# Fitting a minibinder to a strand edge of a DUF1990 protein

An exposed β-strand poses a double chemical problem. Its backbone needs hydrogen-bond partners to replace the water a binder displaces, while the side chains on either face need neighbours of suitable shape and polarity. Here the strand belonged to a DUF1990 domain-containing protein from Deinococcus, and the binder had 89 residues. Every structure and effect on binding was computed rather than measured.

Target sequence: MTSGDLIHEVVEVGQGEGVFRRAAAALGRWDTHRSWWLRVYPADEPPTPGQTVVIQVQAGRFSPLALAFCDRVTDVIDEPRRQGFTYATLPGHPERGAEAFLIEWDADDRVTFTVRAVSQPGWSLLRLVRPALAWLQGRATRQYLRAIARAAVAQNA

Starting binder: MLIIIYTYKPEYKEVVKEIAWEVAKALNEVEKSKDDDKEVTFTEEVDGKKVTITVGKNSLKVKSDDPDKDLKAKSEELKDGIYLITLKN

This is the structural model for those sequences.
């Protein structure tokens, strides 16, 4: 699945089993979606196949605008050296797409976090605001990466 | 479903955040349900007045209980599956 990729970022977050376990646990807690401007509901359960979630975005601290999107977790990866999940839009969503989050612990003892997003604008209106959507997606991706990186290096956190 | 929540009054920005969160929870319940007629209703207090919001799979209703008619709350369907909730004075 490479055609139509909007985001494909891979970062090394550390080395070793401890880093893997902490990063994977953080992802399972939805730490990628725990900020003042981007949240998921429900966030008190780990991602589960078939789970319906809502992503809530606050446009800015001084902006009186908020958005809510409904998505469904379509896949969960739970393997000894690979943990992650994917969620995708539901019918009626103004943008069609999916996001995947993956923590991998490879043979060289490196731990990486991958954020992959694919999107295909479903209809006309969103094409006109495409640069703003790309900017927002980039901002979200940077938050996802920071949240996992922080958890990977934290002890007892 | 995409739900946009907006207010013309900056002092309502925190309540917009709370309403957006309650809308998110209600939408989650509605979208999980096999019943296409499922609705979830909740109330929020805005400036001492009650705003009642009802979320359905293909509907969004908003009502303000304001005897002084100082708070206006409404919903509009902008396009299929896109709703706007507006709070204003």
């Amino acid at each position: 699945m490479t055609s139509g990729d909007l985001i494909h970022e891979v970062v090394e977050v550390g080395q070793g089993e401890g880093v893997f376990r902490r990063a994977a646990a953080a992802l399972g807690r939805w730490d990628t979606h725990r900020s003042w401007w981007l949240r998921v509901y429900p966030a008190d359960e780990p991602p589960t196949p078939g789970q319906t979630v809502v992503i809530q975005v606050q446009a800015g601290r001084f902006s009186p605008l908020a958005l809510a999107f409904c998505d469904r977790v379509t896949d969960v990866i739970d393997e000894p050296r690979r943990q992650g999940f994917t969620y995708a839009t539901l019918p009626g969503h103004p943008e069609r797409g999916a996001e995947a989050f993956l923590i991998e612990w490879d043979a060289d003892d490196r731990v990486t976090f991958t954020v992959r997003a694919v999107s295909q604008p479903g209809w006309s209106l969103l094409r006109l605001v495409r640069p703003a959507l790309a900017w927002l997606q980039g901002r979200a991706t940077r938050q996802y990466l920071r949240a996992i990186a922080r958890a990977a290096v934290a002890q007892n956190a | 479903m995409l739900i946009i929540i907006y207010t013309y009054k900056p002092e309502y920005k925190e309540v917009v955040k709370e309403i957006a969160w309650e809308v998110a929870k209600a939408l989650n319940e509605v979208e999980k349900s096999k019943d296409d007629d499922k609705e979830v209703t909740f109330t929020e207090e805005v400036d001492g007045k009650k705003v009642t919001i009802t979320v359905g799979k293909n509907s969004l209703k908003v009502k303000s209980d304001d005897p002084d008619k100082d708070l206006k709350a409404k919903s509009e369907e902008l396009k299929d599956g896109i709703y706007l909730i507006t709070l204003k004075n």

Initially, the binder's first strand paired with the target backbone: binder Ile3, Ile5 and Thr7 hydrogen-bonded to target Ala68, Ala66 and Pro64, respectively. Its first helix lay across target Tyr41, Val54, Gln56 and Cys70.

## 1. Binder positions 6, 12 and 28

Glutamine in place of Tyr6, methionine in place of Tyr12 and glutamate in place of Asn28 came out behind the starting design in the prediction. Binder Tyr6 had rested against target Pro64 and Leu65, while Asn28, on the binder's first helix, had hydrogen-bonded to the backbone of target Thr52. The variant could not be placed reliably, so its contacts were unknown.

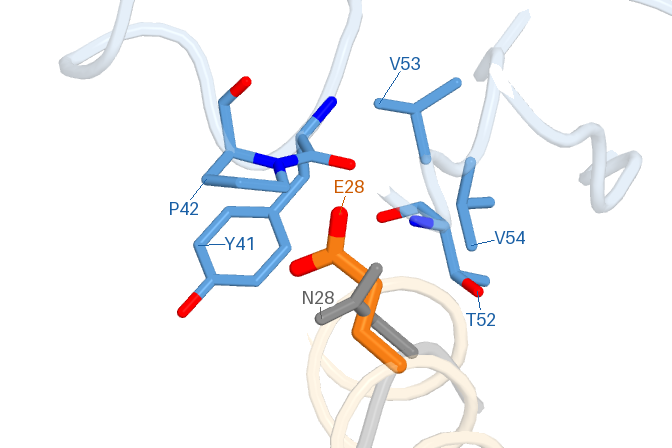
Glutamate (orange) in place of binder Asn28 (gray), overlaid on the earlier pose beside target Tyr41, Thr52 and Val54 (blue). Only one of the repeated predictions is pictured each time, with dashes for its possible hydrogen bonds; the discussion ignores those that don't recur across predictions.

## 2. Binder positions 25, 27 and 28

Arginine in place of Lys25, serine in place of Leu27 and glycine in place of Asn28 were predicted to be strongly deleterious together. The original helix residues had touched target Tyr41, Thr52, Val54 and Cys70; afterwards, no dependable arrangement emerged. Serine removed nonpolar surface, and glycine may have loosened the helix.

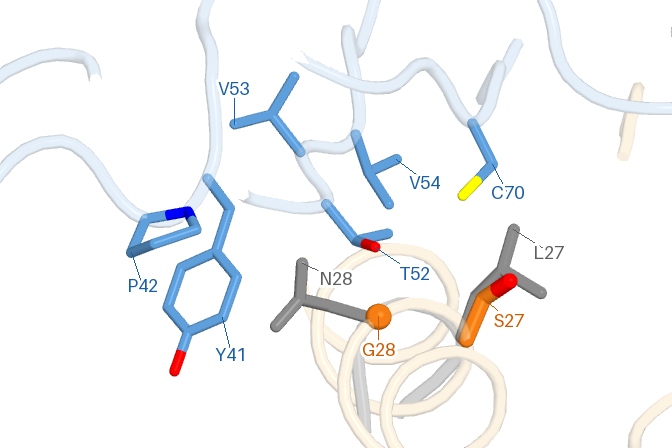
Serine and glycine at binder positions 27 and 28, overlaid on the earlier pose near target Tyr41, Thr52, Val54 and Cys70.

## 3. Binder positions 6 and 28

With glutamine in place of Tyr6 and glutamate in place of Asn28, the design was expected to be a much weaker binder. Its placement was again uncertain. Unlike asparagine, a charged glutamate side chain cannot donate a hydrogen bond, a possible problem beside target Thr52. The milder loss in round 1 hinted that binder Met12 helped.

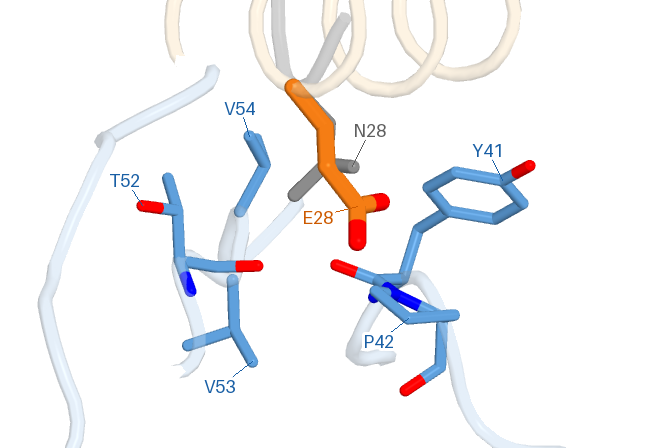
Glutamate in place of binder Asn28, superimposed on the earlier pose with target Tyr41 and Thr52.

## 4. Binder positions 1, 7 and 27

Leucine in place of Met1, valine in place of Thr7 and tryptophan in place of Leu27 came out behind in the prediction. Binder Leu1 gained backbone pairing with target Cys70, and binder Val7 kept threonine's contacts. The tryptophan, however, met target Leu90 and His93 instead of Val54 and Cys70, and the binder shifted. Its ring was perhaps too large for leucine's space.

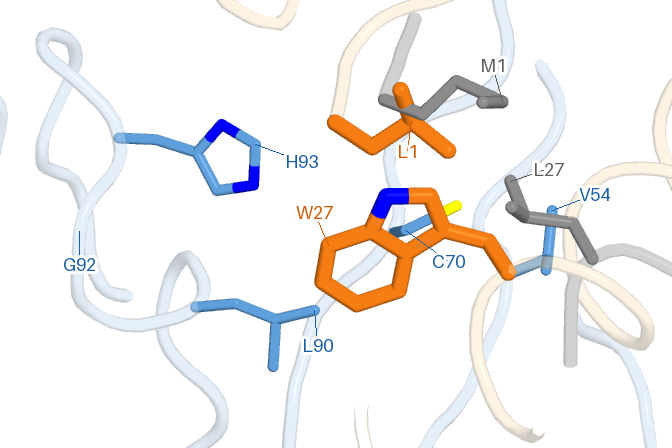
Leucine and tryptophan at binder positions 1 and 27, with target Val54, Cys70, Leu90 and His93.

## 5. Binder position 20

Isoleucine in place of Ala20 was predicted to be beneficial, and this design became the current lead. From the first helix, alanine had touched target Gln56; isoleucine reached target Ala66 and Ala68 on the paired strand. Those small residues probably left room for a larger hydrocarbon side chain, allowing more nonpolar surface to be buried.

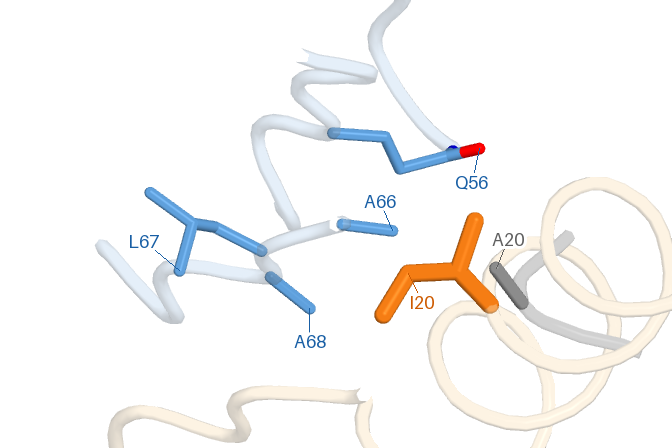
Isoleucine in place of binder Ala20, beside target Gln56, Ala66 and Ala68.

## 6. Binder positions 2, 16 and 78

Valine in place of Leu2, histidine in place of Val16 and tryptophan in place of Leu78 were expected to give a weaker binder. On the binder's first strand, Leu2 had contacted target Leu67 and Phe69, whereas the shorter valine reached only the latter. That loss may have outweighed histidine's packing against target Pro64 and Ala66. The tryptophan made no consistent target contact, but could have disturbed the binder's fold.

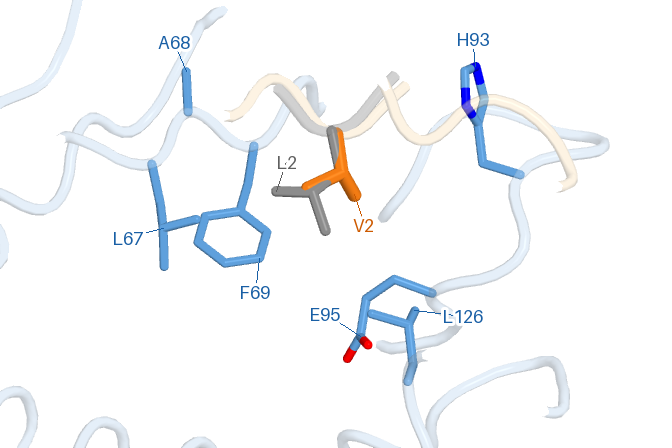
Valine in place of binder Leu2, near target Leu67 and Phe69.

## 7. Binder position 80

Glutamate in place of Asp80 was predicted to be neutral and was not kept. Both loop residues merely grazed target Gly92 and Pro94, so extending the same charge by one carbon apparently offered little.

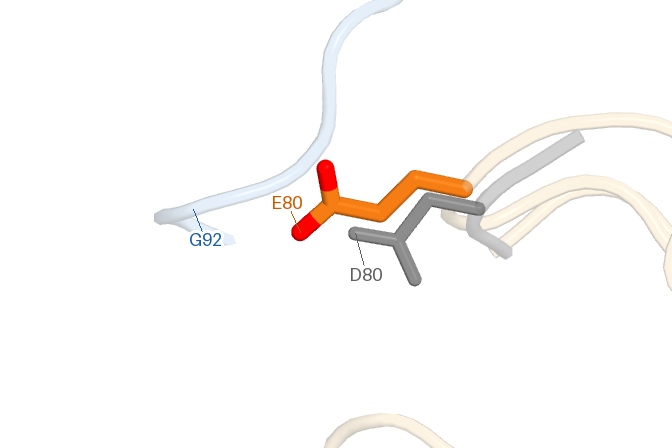
Glutamate in place of binder Asp80, next to target Gly92.

## 8. Binder positions 27 and 78

The prediction put glutamate in place of Leu27, combined with phenylalanine in place of Leu78, far behind the current lead. Binder Leu27 had rested on target Val54, while binder Leu78 had no regular target partner. No trustworthy complex emerged, but the cost of burying a charge against valine was a plausible cause.

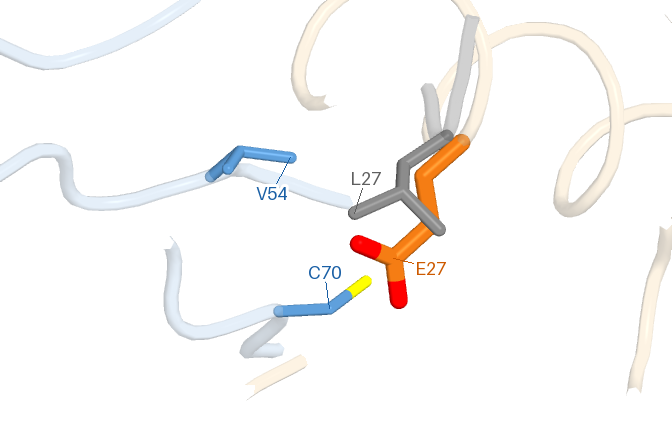
Glutamate in place of binder Leu27, overlaid on the earlier pose by target Val54 and Cys70.

## 9. Binder positions 4 and 28

Asparagine in place of Ile4 and leucine in place of Asn28 were predicted to be severely deleterious, and the binding geometry became uncertain. The first replacement put a polar amide where isoleucine had met target Leu67; the second removed the amide that had bonded to target Thr52. Either mismatch could have been responsible.

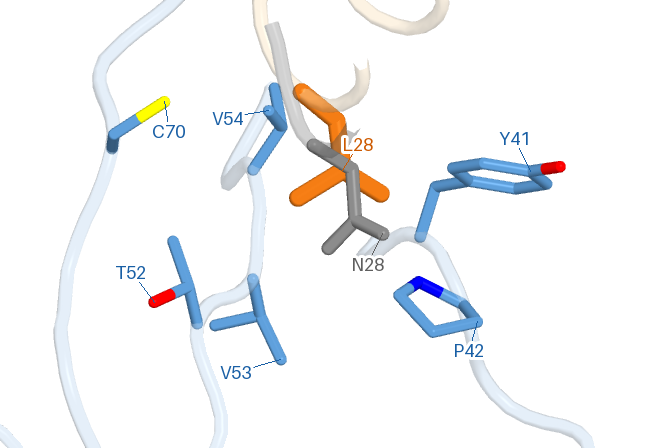
Leucine in place of binder Asn28, with target Tyr41, Thr52 and Val54.

## 10. Binder positions 7 and 21

Valine in place of Thr7 and tyrosine in place of Trp21 came out ahead in the prediction, and both were carried forward. Valine, which suits strands, preserved the backbone bond to target Pro64. On the helix, tryptophan had spanned target Arg39, Tyr41 and Gln56, while its successor touched only Tyr41. Binder Lys13 also gained a hydrogen bond to the backbone of target Ser63. The helix may have settled more comfortably, though neither replacement was tested alone.

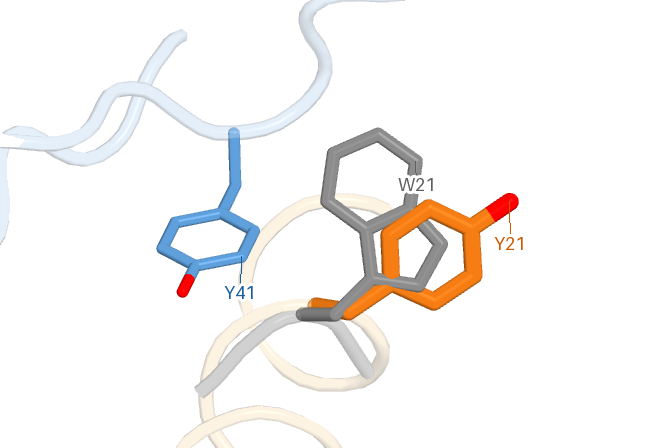
Tyrosine in place of binder Trp21 beside target Tyr41, with the old binder overlaid on the new pose.

## 11. Binder positions 12, 58 and 77

With methionine in place of Tyr12, tyrosine in place of Asn58 and lysine in place of Glu77, the design was expected to be a stronger binder and became the current lead. In a binder loop, Asn58 had only brushed target His93; tyrosine lay against both Gly92 and His93, a surface suited to a flat ring. The other replacements lacked persistent target contacts, yet could have contributed indirectly, as rounds 1 and 3 suggested for methionine.

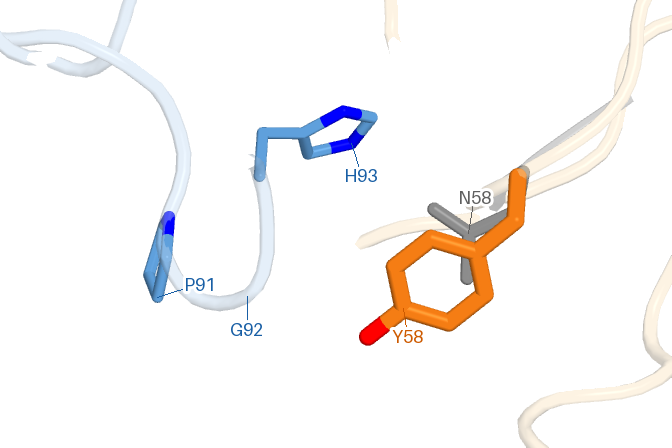
Tyrosine in place of binder Asn58, alongside target Pro91, Gly92 and His93.

## 12. Binder position 13

Tyrosine in place of Lys13 was predicted to be deleterious. From the first helix, lysine had hydrogen-bonded to the backbone of target Arg61 and Ser63. Tyrosine packed along that loop and bonded to the backbone of target Phe62 and Ser63. Despite the added packing, the loop's carbonyls may have suited a flexible, positively charged donor better.

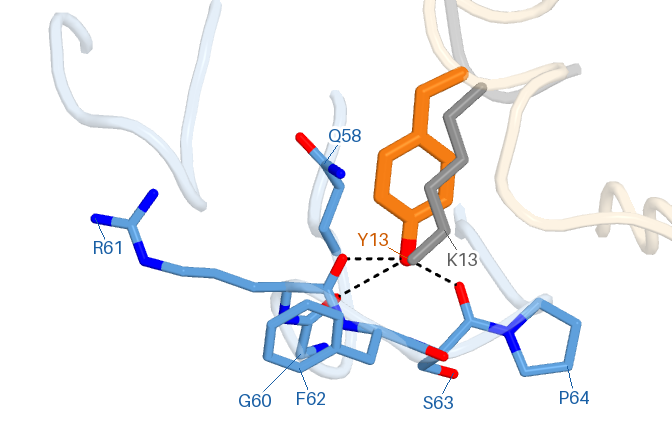
Tyrosine in place of binder Lys13, by target Arg61, Phe62 and Ser63.

## 13. Binder position 80

Leucine in place of Asp80 fell behind in the prediction. By now the aspartate lay against target Pro94, whereas leucine only skimmed that residue and Gly92. A hydrophobic side chain may have been left exposed for little return, a cost that glutamate would have avoided.

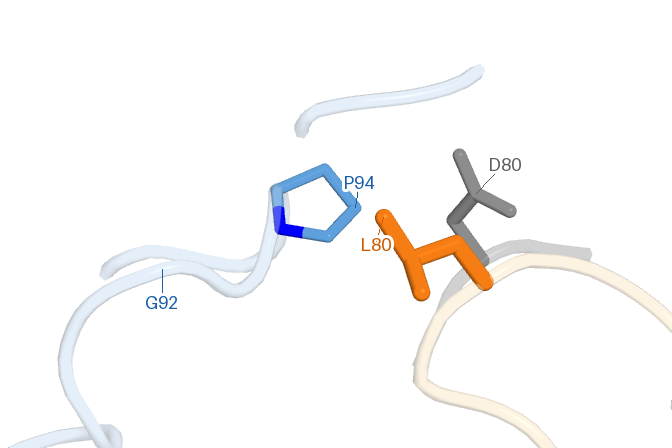
Leucine in place of binder Asp80, near target Gly92 and Pro94.

## 14. Binder positions 24 and 57

Valine in place of Ala24 and leucine in place of Lys57 were expected to weaken binding. Valine retained alanine's partners, target Tyr41 and Val54, and leucine kept the loop's backbone bond to target His93 while adding packing there. Elsewhere, some packing against target Thr52, Pro64 and Leu90 was lost, suggesting that the branched valine had nudged a closely seated helix.

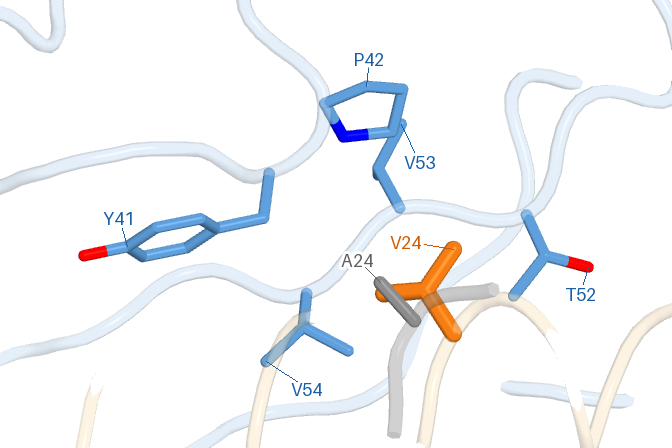
Valine in place of binder Ala24, with target Tyr41, Thr52 and Val54.

## 15. Binder position 31

Leucine in place of Glu31 came out far behind in the prediction. This helix glutamate had formed a salt bridge with target Arg72 and touched target Leu90. Leucine contacted target Thr52 and Leu90 but could not pair with the arginine's charge, probably the main loss.

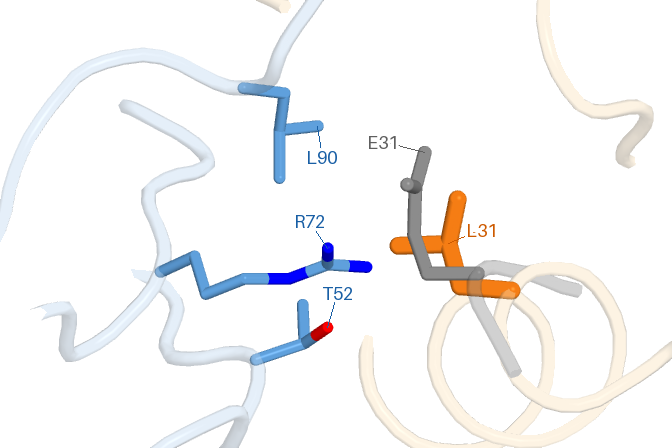
Leucine in place of binder Glu31, among target Thr52, Arg72 and Leu90.

## What the target wants from a binder

The best design came from round 11 and was predicted to be far ahead of the start. It carried Val7, Met12, Ile20, Tyr21, Tyr58 and Lys77.

Final binder: MLIIIYVYKPEMKEVVKEIIYEVAKALNEVEKSKDDDKEVTFTEEVDGKKVTITVGKYSLKVKSDDPDKDLKAKSEKLKDGIYLITLKN

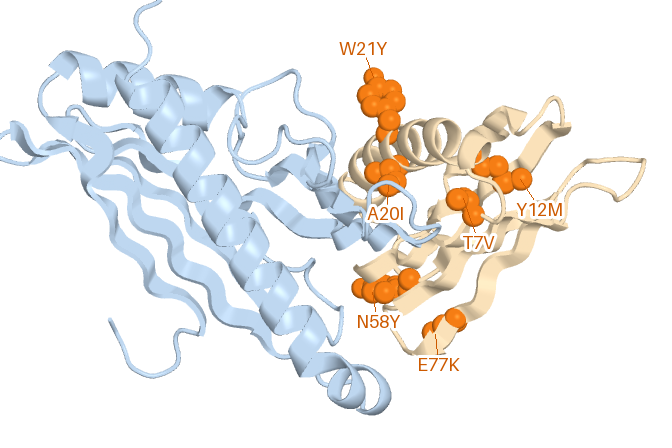
The final complex, with the target pale blue, the binder pale orange and side chains changed from the start as orange spheres.

The predictions favored a strand whose backbone paired with target Cys70, Ala68, Ala66 and Pro64 through binder positions 1, 3, 5 and 7, with nonpolar Leu2 and Ile4 covering target Phe69 and Leu67. On the binder's helix they favored carefully graded sizes: isoleucine at 20, tyrosine at 21, alanine at 24 and leucine at 27. A ring at binder position 58, against target Gly92 and His93, accompanied a further gain. Of these preferences, only isoleucine's was tested alone.

Around that core, the predictions favored specific polar partners: binder Lys13 for the backbone of target Arg61 and Ser63, binder Glu31 for target Arg72 and, less certainly, binder Asn28 for target Thr52. They argued against trading these for extra packing, and against leucine at binder position 80. Combined replacements also cautioned against polar residues at binder positions 4 and 27, and added bulk at 24 and 27.